# Nanobody substitutions against a bacterial YbgC/FadM family acyl-CoA thioesterase

The target was a bacterial acyl-CoA thioesterase of the YbgC/FadM family.

Target sequence: MNDSNRQTHLFSAQVYYEDTDHSGVVYHANYLKFFERAREDIIGISKLSDMWHEQGIGFAVYKVSLGFHDGAVFGDLLDIKTTWEKQGDYRVVFFQEAWRPDATKPAVTCTLELVCLGPNKKLIPIPDLDFLI

Starting nanobody, numbered sequentially along the chain: QVQLQESGGGLVQAGGSLRLSCTTSGFTFPNGGVSWFRQAPGEEREFVGAILWRGRLTYYADSVKGRFTISRDNAKNTFYLQMNSLKTEDTAVYYCAAGGRVTTNSKLYDYWGQGTQVTVSS

Backbone model:
Amino acid sequence: MNDSNRQTHLFSAQVYYEDTDHSGVVYHANYLKFFERAREDIIGISKLSDMWHEQGIGFAVYKVSLGFHDGAVFGDLLDIKTTWEKQGDYRVVFFQEAWRPDATKPAVTCTLELVCLGPNKKLIPIPDLDFLI
Amino acid sequence: QVQLQESGGGLVQAGGSLRLSCTTSGFTFPNGGVSWFRQAPGEEREFVGAILWRGRLTYYADSVKGRFTISRDNAKNTFYLQMNSLKTEDTAVYYCAAGGRVTTNSKLYDYWGQGTQVTVSS
């Protein structure tokens, strides 16, 4: 299958006690870390490392929007669902959801725009990467 | 080292059911999972559904949603595709695939079974 349309990626993130706050639920900002781990799994940690060390190329978050609908707790194994779309030559937009066990709707939703920076932090086109094809 | 084997294919009349099995061995993908794909003659491989090793999130192609169910037996390292209300358009070779990334894109999987034929007659 040569599917250049939207792809879906599935990932799991364990909630640890350190991820929660005084209220007993995941502190809202920590969902960004769970979503980032999912994106790193999509792109490939080794690939990201090679891009940086060999070419001076890295991704940066340009924009993020979060919606909070439920609070995950210590011990939850979150299911992270990600889809994405290349938007022109310079951006990839990710759509991510965090799901609690046995939930019928996502606990947190996220829209995130990544850009790619080359040497001297100059904006460059998104490289040809396997997850975009 | 990593191996996948499908079984349970065969001939069935439209409206019938089959259960496919994917027996796995040698896997060490803590964040990975198993996906089912199918391929009709002259077509590209089409995503059917997926399940993570650790999570309970399943994802199904629209064409099979509500009719197919993926489950697993942890003790036997086996994943199942229960196919109900089969239609002639479900006729295909069915493959299970595994990897460290669980996606709908068949090109991102490293490990594939040999496939099992499912034929749905009218």
């Amino acid at each position: 299958m040569n599917d250049s349309n939207r792809q879906t990626h599935l990932f799991s993130a364990q909630v640890y006690y350190e991820d929660t706050d005084h209220s007993g639920v995941v502190y809202h900002a920590n969902y960004l870390k769970f979503f980032e781990r999912a994106r790193e799994d999509i792109i490939g940690i080794s690939k990201l490392s090679d891009m940086w060390h060999e070419q001076g190329i890295g991704f940066a978050v340009y924009k993020v929007s979060l919606g909070f609908h439920d609070g995950a707790v210590f011990g939850d194994l979150l299911d992270i669902k990600t889809t994405w779309e290349k938007q022109g030559d310079y951006r990839v937009v990710f759509f991510q959801e965090a799901w609690r066990p046995d939930a019928t709707k996502p606990a947190v939703t996220c829209t995130l725009e990544l850009v790619c920076l080359g040497p001297n932090k100059k904006l460059i086109p998104i490289p040809d990467l396997d997850f975009l094809i | 080292q990593v191996q996948l084997q499908e079984s349970g294919g065969g001939l069935v009349q439209a409206g019938g059911s089959l259960r496919l099995s994917c027996t796995t061995s040698g896997f060490t993908f803590p964040n990975g999972g198993v996906s089912w794909f199918r391929q009709a003659p002259g077509e590209e491989r089409e995503f059917v559904g997926a399940i993570l090793w650790r999570g309970r999130l399943t994802y199904y192609a629209d064409s099979v949603k509500g009719r197919f169910t993926i489950s697993r037996d942890n003790a036997k390292n086996t994943f199942y595709l229960q196919m109900n209300s089969l239609k002639t358009e479900d006729t295909a070779v069915y493959y299970c695939a595994a990897g460290g990334r669980v996606t709908t894109n068949s090109k991102l999987y490293d490990y594939w079974g040999q496939g099992t034929q499912v034929t749905v007659s009218s």

All structures and effects on binding described here were predicted by computation, and none was measured in a laboratory.

## L52F

L52F was far inferior by the score to the starting design, which remained the baseline. Leu52, in the binder's CDR2, had rested against target Leu10 and Phe11, whereas the mutant could not be placed reliably. Phenylalanine is also hydrophobic, so its larger, rigid ring was the likely difficulty.

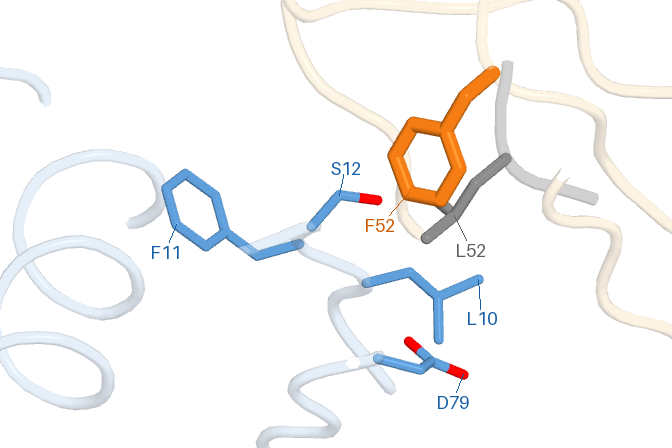
L52F near target Leu10, Phe11 and Ser12, with the old side chain gray, the new one orange and target residues blue. The close-ups each come from a single predicted structure, whose polar contacts are dashed; the text counts only contacts that most of the models share.

## G55L/Y59F

The score rated G55L/Y59F far inferior, and no dependable complex emerged. In CDR2, Gly55 had skimmed the target, while Tyr59 had hydrogen-bonded to target Thr8 and lain against Thr8 and Leu10. Either the added bulk at 55 or the missing hydroxyl at 59 could have been responsible.

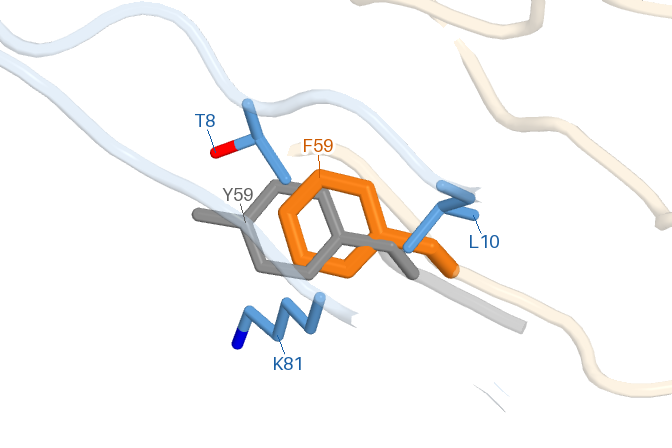
Y59F beside target Thr8, Leu10 and Lys81.

## L52R/S106E

L52R/S106E was also far inferior by the score, with its placement uncertain. Arginine brought a charge to the position facing hydrophobic target Leu10 and Phe11, a plausible mismatch. Ser106 in CDR3 had no stable target contact, although a cost from glutamate could not be excluded.

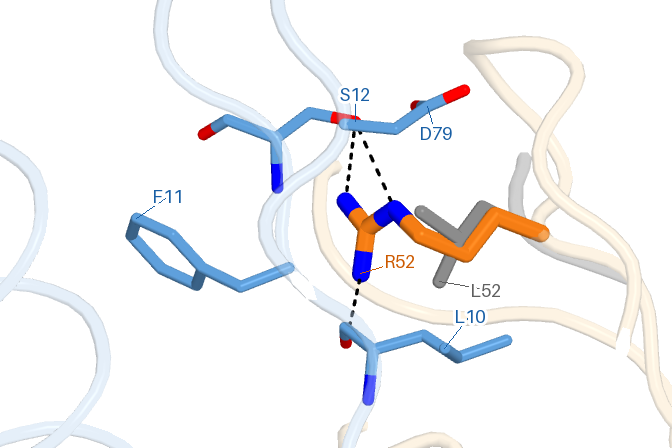
L52R beside target Leu10, Phe11, Ser12 and Asp79.

## K107I

K107I scored level with the baseline and was not kept. Lys107 in CDR3 had lacked a consistent partner, and isoleucine only grazed target Ile133. Binder Asn105 gained a hydrogen bond to that residue's backbone, without evident benefit.

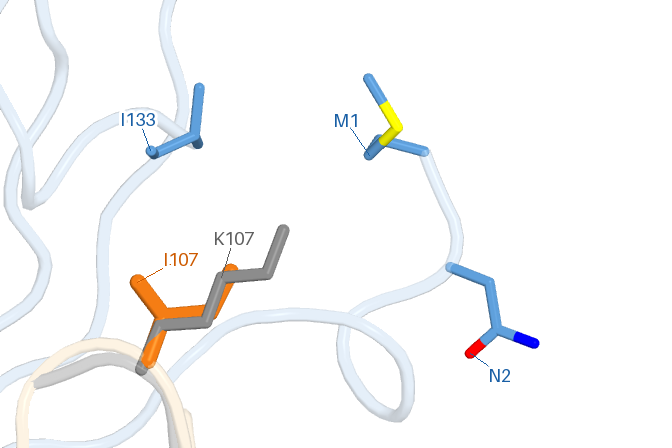
K107I with target Met1, Asn2 and Ile133.

## R54Y/G100K

R54Y/G100K left the score essentially unchanged, so the baseline stood. Arg54 in CDR2 had brushed target Ser12, Gln14 and Leu77; tyrosine brushed only Leu77. Position 100 in CDR3 stayed marginally in touch with target Asp41, forming no salt bridge despite its new charge, and binder Arg101 stopped packing against that aspartate.

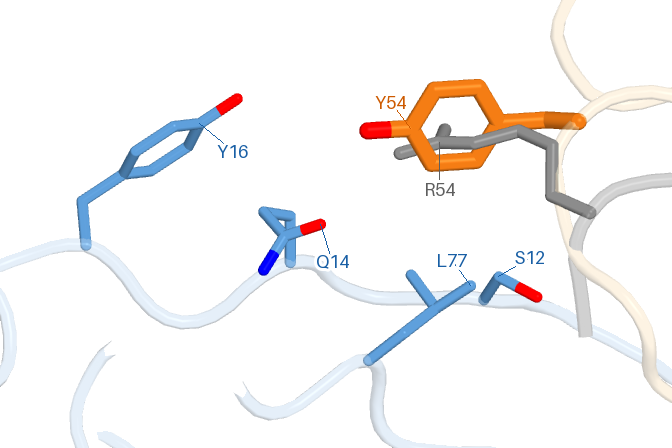
R54Y with target Ser12, Gln14, Tyr16 and Leu77.

## S106M

By the score, S106M was inferior, and it was dropped. Neither side chain engaged the target steadily, suggesting an indirect effect on CDR3. Binder Arg101 lost its packing against target Ile42 and its salt bridge to Asp130, and binder Leu108 also left Asp130. New contacts with target Trp99 and Thr8 apparently did not compensate.

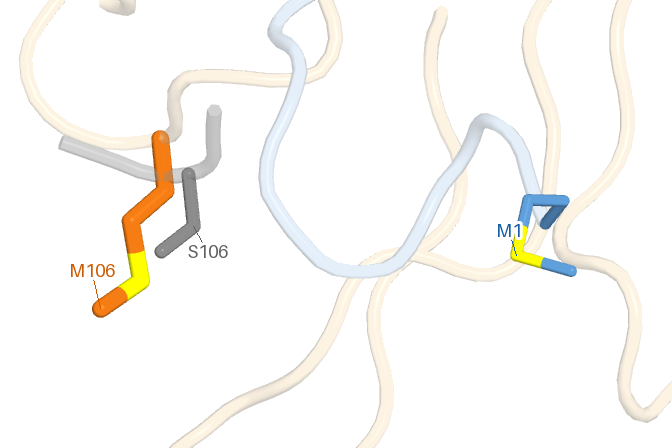
S106M with target Met1.

## G100S

G100S proved superior by the score and became the baseline. Serine, like glycine, only grazed target Asp41, so the contacts did not explain the gain. One possibility is that a less flexible residue steadied CDR3.

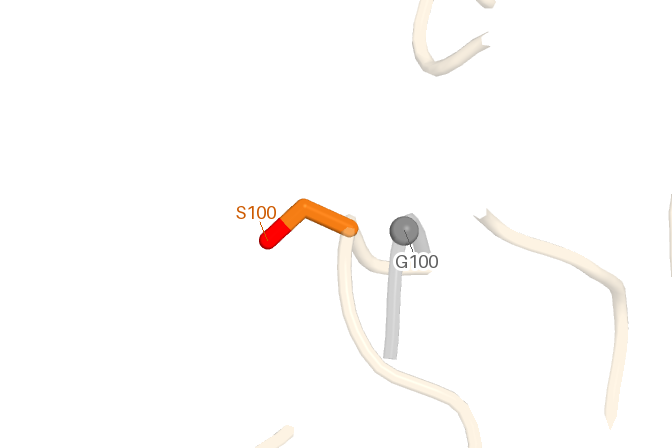
G100S, with no target residue near enough to be drawn.

## G55F/L108F

Against the new baseline, G55F/L108F scored as inferior and was set aside. Binder Phe55 pressed against target Leu77, which glycine had hardly reached. In CDR3, Phe108 kept leucine's contact with target Phe131 but exchanged Asp130 for Gln7. Binder Tyr59 also lost its packing with target Thr8, so either ring may have shifted the fit.

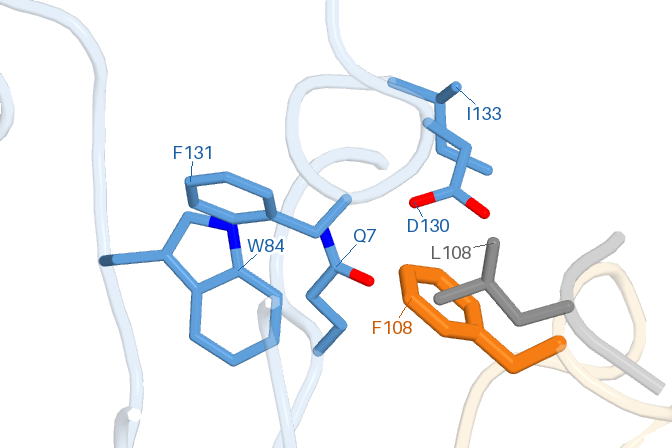
L108F among target Gln7, Asp130, Phe131 and Ile133.

## L57K/R101N

L57K/R101N came out far inferior by the score and gave no trustworthy arrangement. Leu57 in CDR2 had leaned on target Asp79. Arg101 in CDR3 had packed against target Asp41 and Ile42, hydrogen-bonded to the Ile42 backbone and paired with Asp130. Short, neutral asparagine probably could not do all this, though the lysine may also have mattered.

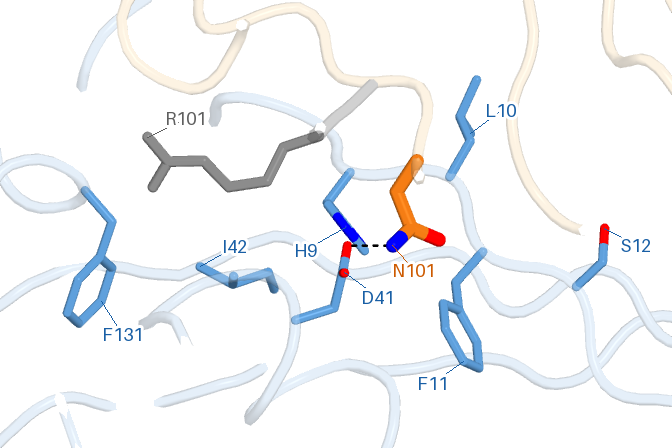
R101N with target residues including Asp41, Ile42 and Phe131.

## V102M

The score barely distinguished V102M from the baseline, which was retained. Methionine preserved this CDR3 position's main-chain hydrogen bond with target Leu10 but lost valine's packing there. The backbone pairing therefore seemed the more important contact.

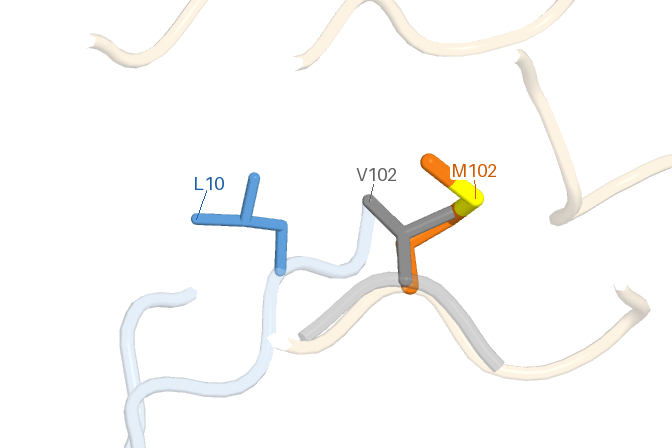
V102M beside target Leu10.

## T58R/N105I

T58R/N105I was superior by the score, and both substitutions joined the baseline. In CDR3, Asn105 had touched and hydrogen-bonded to target Gln7. Isoleucine gave up the bond but packed against Gln7, Phe131 and Ile133, a largely nonpolar patch that plausibly suited it.

Position 58 in CDR2 had no lasting target contact either way. However, binder Leu52 gained packing with target Ser12, and binder Arg56 a backbone hydrogen bond to target Asp79, so an indirect contribution from Arg58 remained possible.

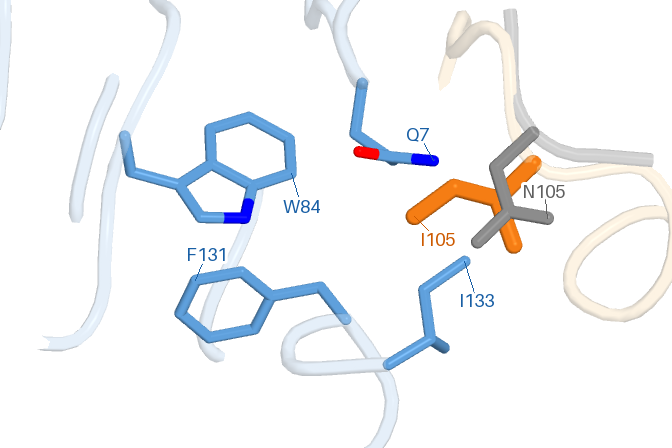
N105I among target Gln7, Trp84, Phe131 and Ile133.

## G55A/Y59L

The score placed G55A/Y59L as inferior, leaving the baseline intact. Binder Ala55 stayed at the interface's fringe. Tyr59 had covered target Thr8, Leu10 and Lys81 and hydrogen-bonded to Thr8; leucine kept only the Thr8 packing. Binder Leu52 also lost target Ser12. These losses offered an explanation, but the two substitutions were not separated.

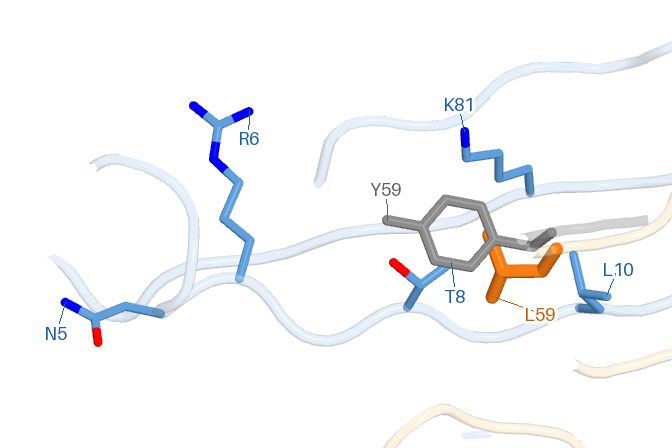
Y59L near target Thr8, Leu10 and Lys81.

## V102S/T104N

V102S/T104N was far inferior by the score, and its position on the target was unresolved. Binder Val102 and Thr104 had paired backbone to backbone with Leu10 and Thr8 of a target strand. Both are beta-branched residues that favor an extended chain, so replacing them together may have loosened that pairing.

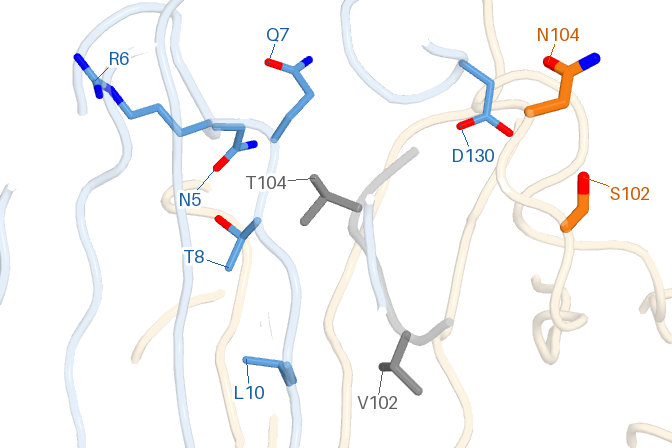
V102S/T104N overlaid on the baseline's pose, near target Gln7, Thr8 and Leu10.

## L108Y

L108Y scored as far inferior and was discarded. Leucine had nestled against target Asp130 and Phe131. Tyrosine traded Phe131 for Gln7 and hydrogen-bonded to the Asp130 backbone. Binder Lys107 took over the Asp130 salt bridge from Arg101, which also lost its packing with target Ile42. The new polar contacts seemingly could not repay the disturbance to Arg101.

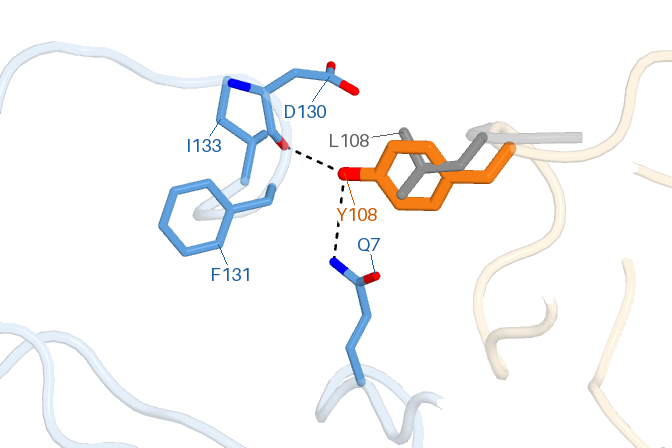
L108Y with target Gln7, Asp130, Phe131 and Ile133.

## A50F/I105F

With A50F/I105F, the design was far inferior by the score and yielded no credible complex. Ala50 in CDR2 had just reached target Leu10, while Ile105 had fitted against target Gln7, Phe131 and Ile133. Either site may have lacked room for a ring.

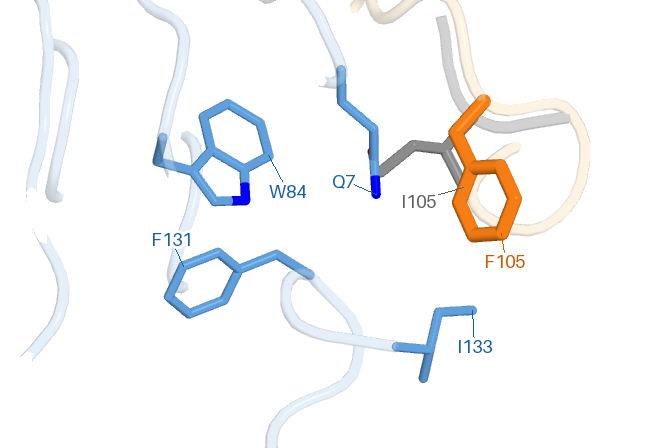
I105F among target Gln7, Trp84, Phe131 and Ile133.

## R56N/Y59Q

The score found R56N/Y59Q superior, and the pair was carried forward. Binder Asn56 kept the backbone hydrogen bond to target Asp79 but lost arginine's contacts with Pro101 and Asp102, including a salt bridge. Binder Gln59 still lay against target Thr8 and Leu10, and hydrogen-bonded to Lys81 instead of Thr8. That bond may have helped, and exposed salt bridges often contribute little, but neither substitution was tested alone.

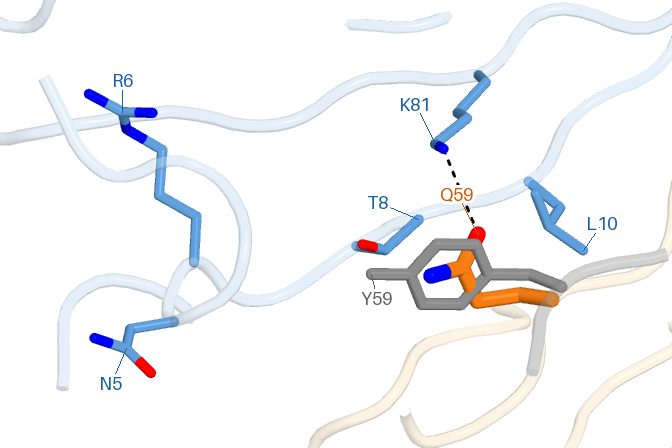
Y59Q near target Thr8, Leu10 and Lys81.

## L52G/R54L

L52G/R54L was far inferior by the score and was not adopted. Glycine lost all of Leu52's packing with target Leu10, Phe11 and Ser12. Arg54 had by now hydrogen-bonded to target Gln14 and rested on Leu77, whereas leucine merely brushed Leu77. Neighboring contacts rearranged, with binder Asn56 bonding to target Ser12 instead of Asp79, suggesting that CDR2 had lost an anchor.

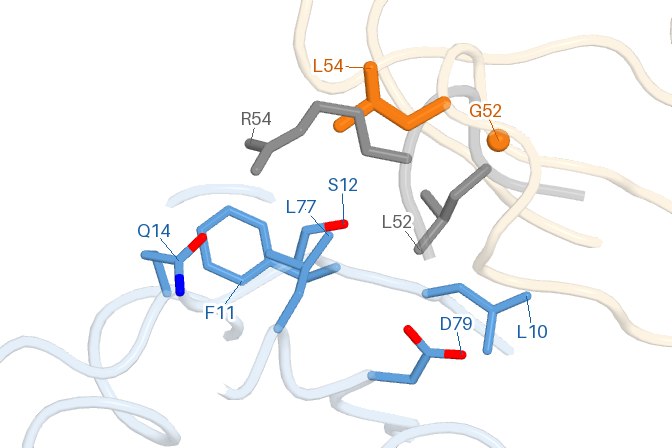
L52G/R54L near target Leu10, Phe11, Ser12, Gln14 and Leu77.

## The final design and the target's preferences

The best design carried R56N/T58R/Y59Q/G100S/N105I. It was far superior to the start by the score, and its interface was predicted with confidence.

Final sequence: QVQLQESGGGLVQAGGSLRLSCTTSGFTFPNGGVSWFRQAPGEEREFVGAILWRGNLRQYADSVKGRFTISRDNAKNTFYLQMNSLKTEDTAVYYCAAGSRVTTISKLYDYWGQGTQVTVSS

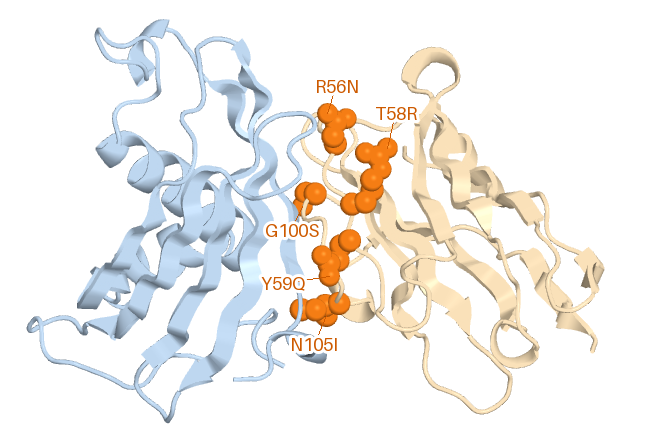
The final complex, with the target pale blue, the binder pale orange and side chains differing from the start as orange spheres.

The predictions favored a binder that held the target strand around Thr8 to Ser12 with two loops. In CDR2, this meant medium-sized hydrophobic leucines at 52 and 57, arginine at 54 reaching target Gln14, and a side chain at 59 able both to pack and to hydrogen-bond, best represented by glutamine alongside Asn56.

In CDR3, they favored serine at 100, a long, positive arginine at 101 spanning target Ile42 and Asp130, and strand-compatible residues at 102 and 104. Aliphatic Ile105 and Leu108 suited the patch around target Phe131.

They disfavored aromatic rings at binder positions 52 and 108, methionine at 106, and changes that cost Arg101 its salt bridge. On the less direct evidence of paired substitutions, they also argued against charging or removing the side chain at 52, replacing Gly55, or placing rings at both 50 and 105.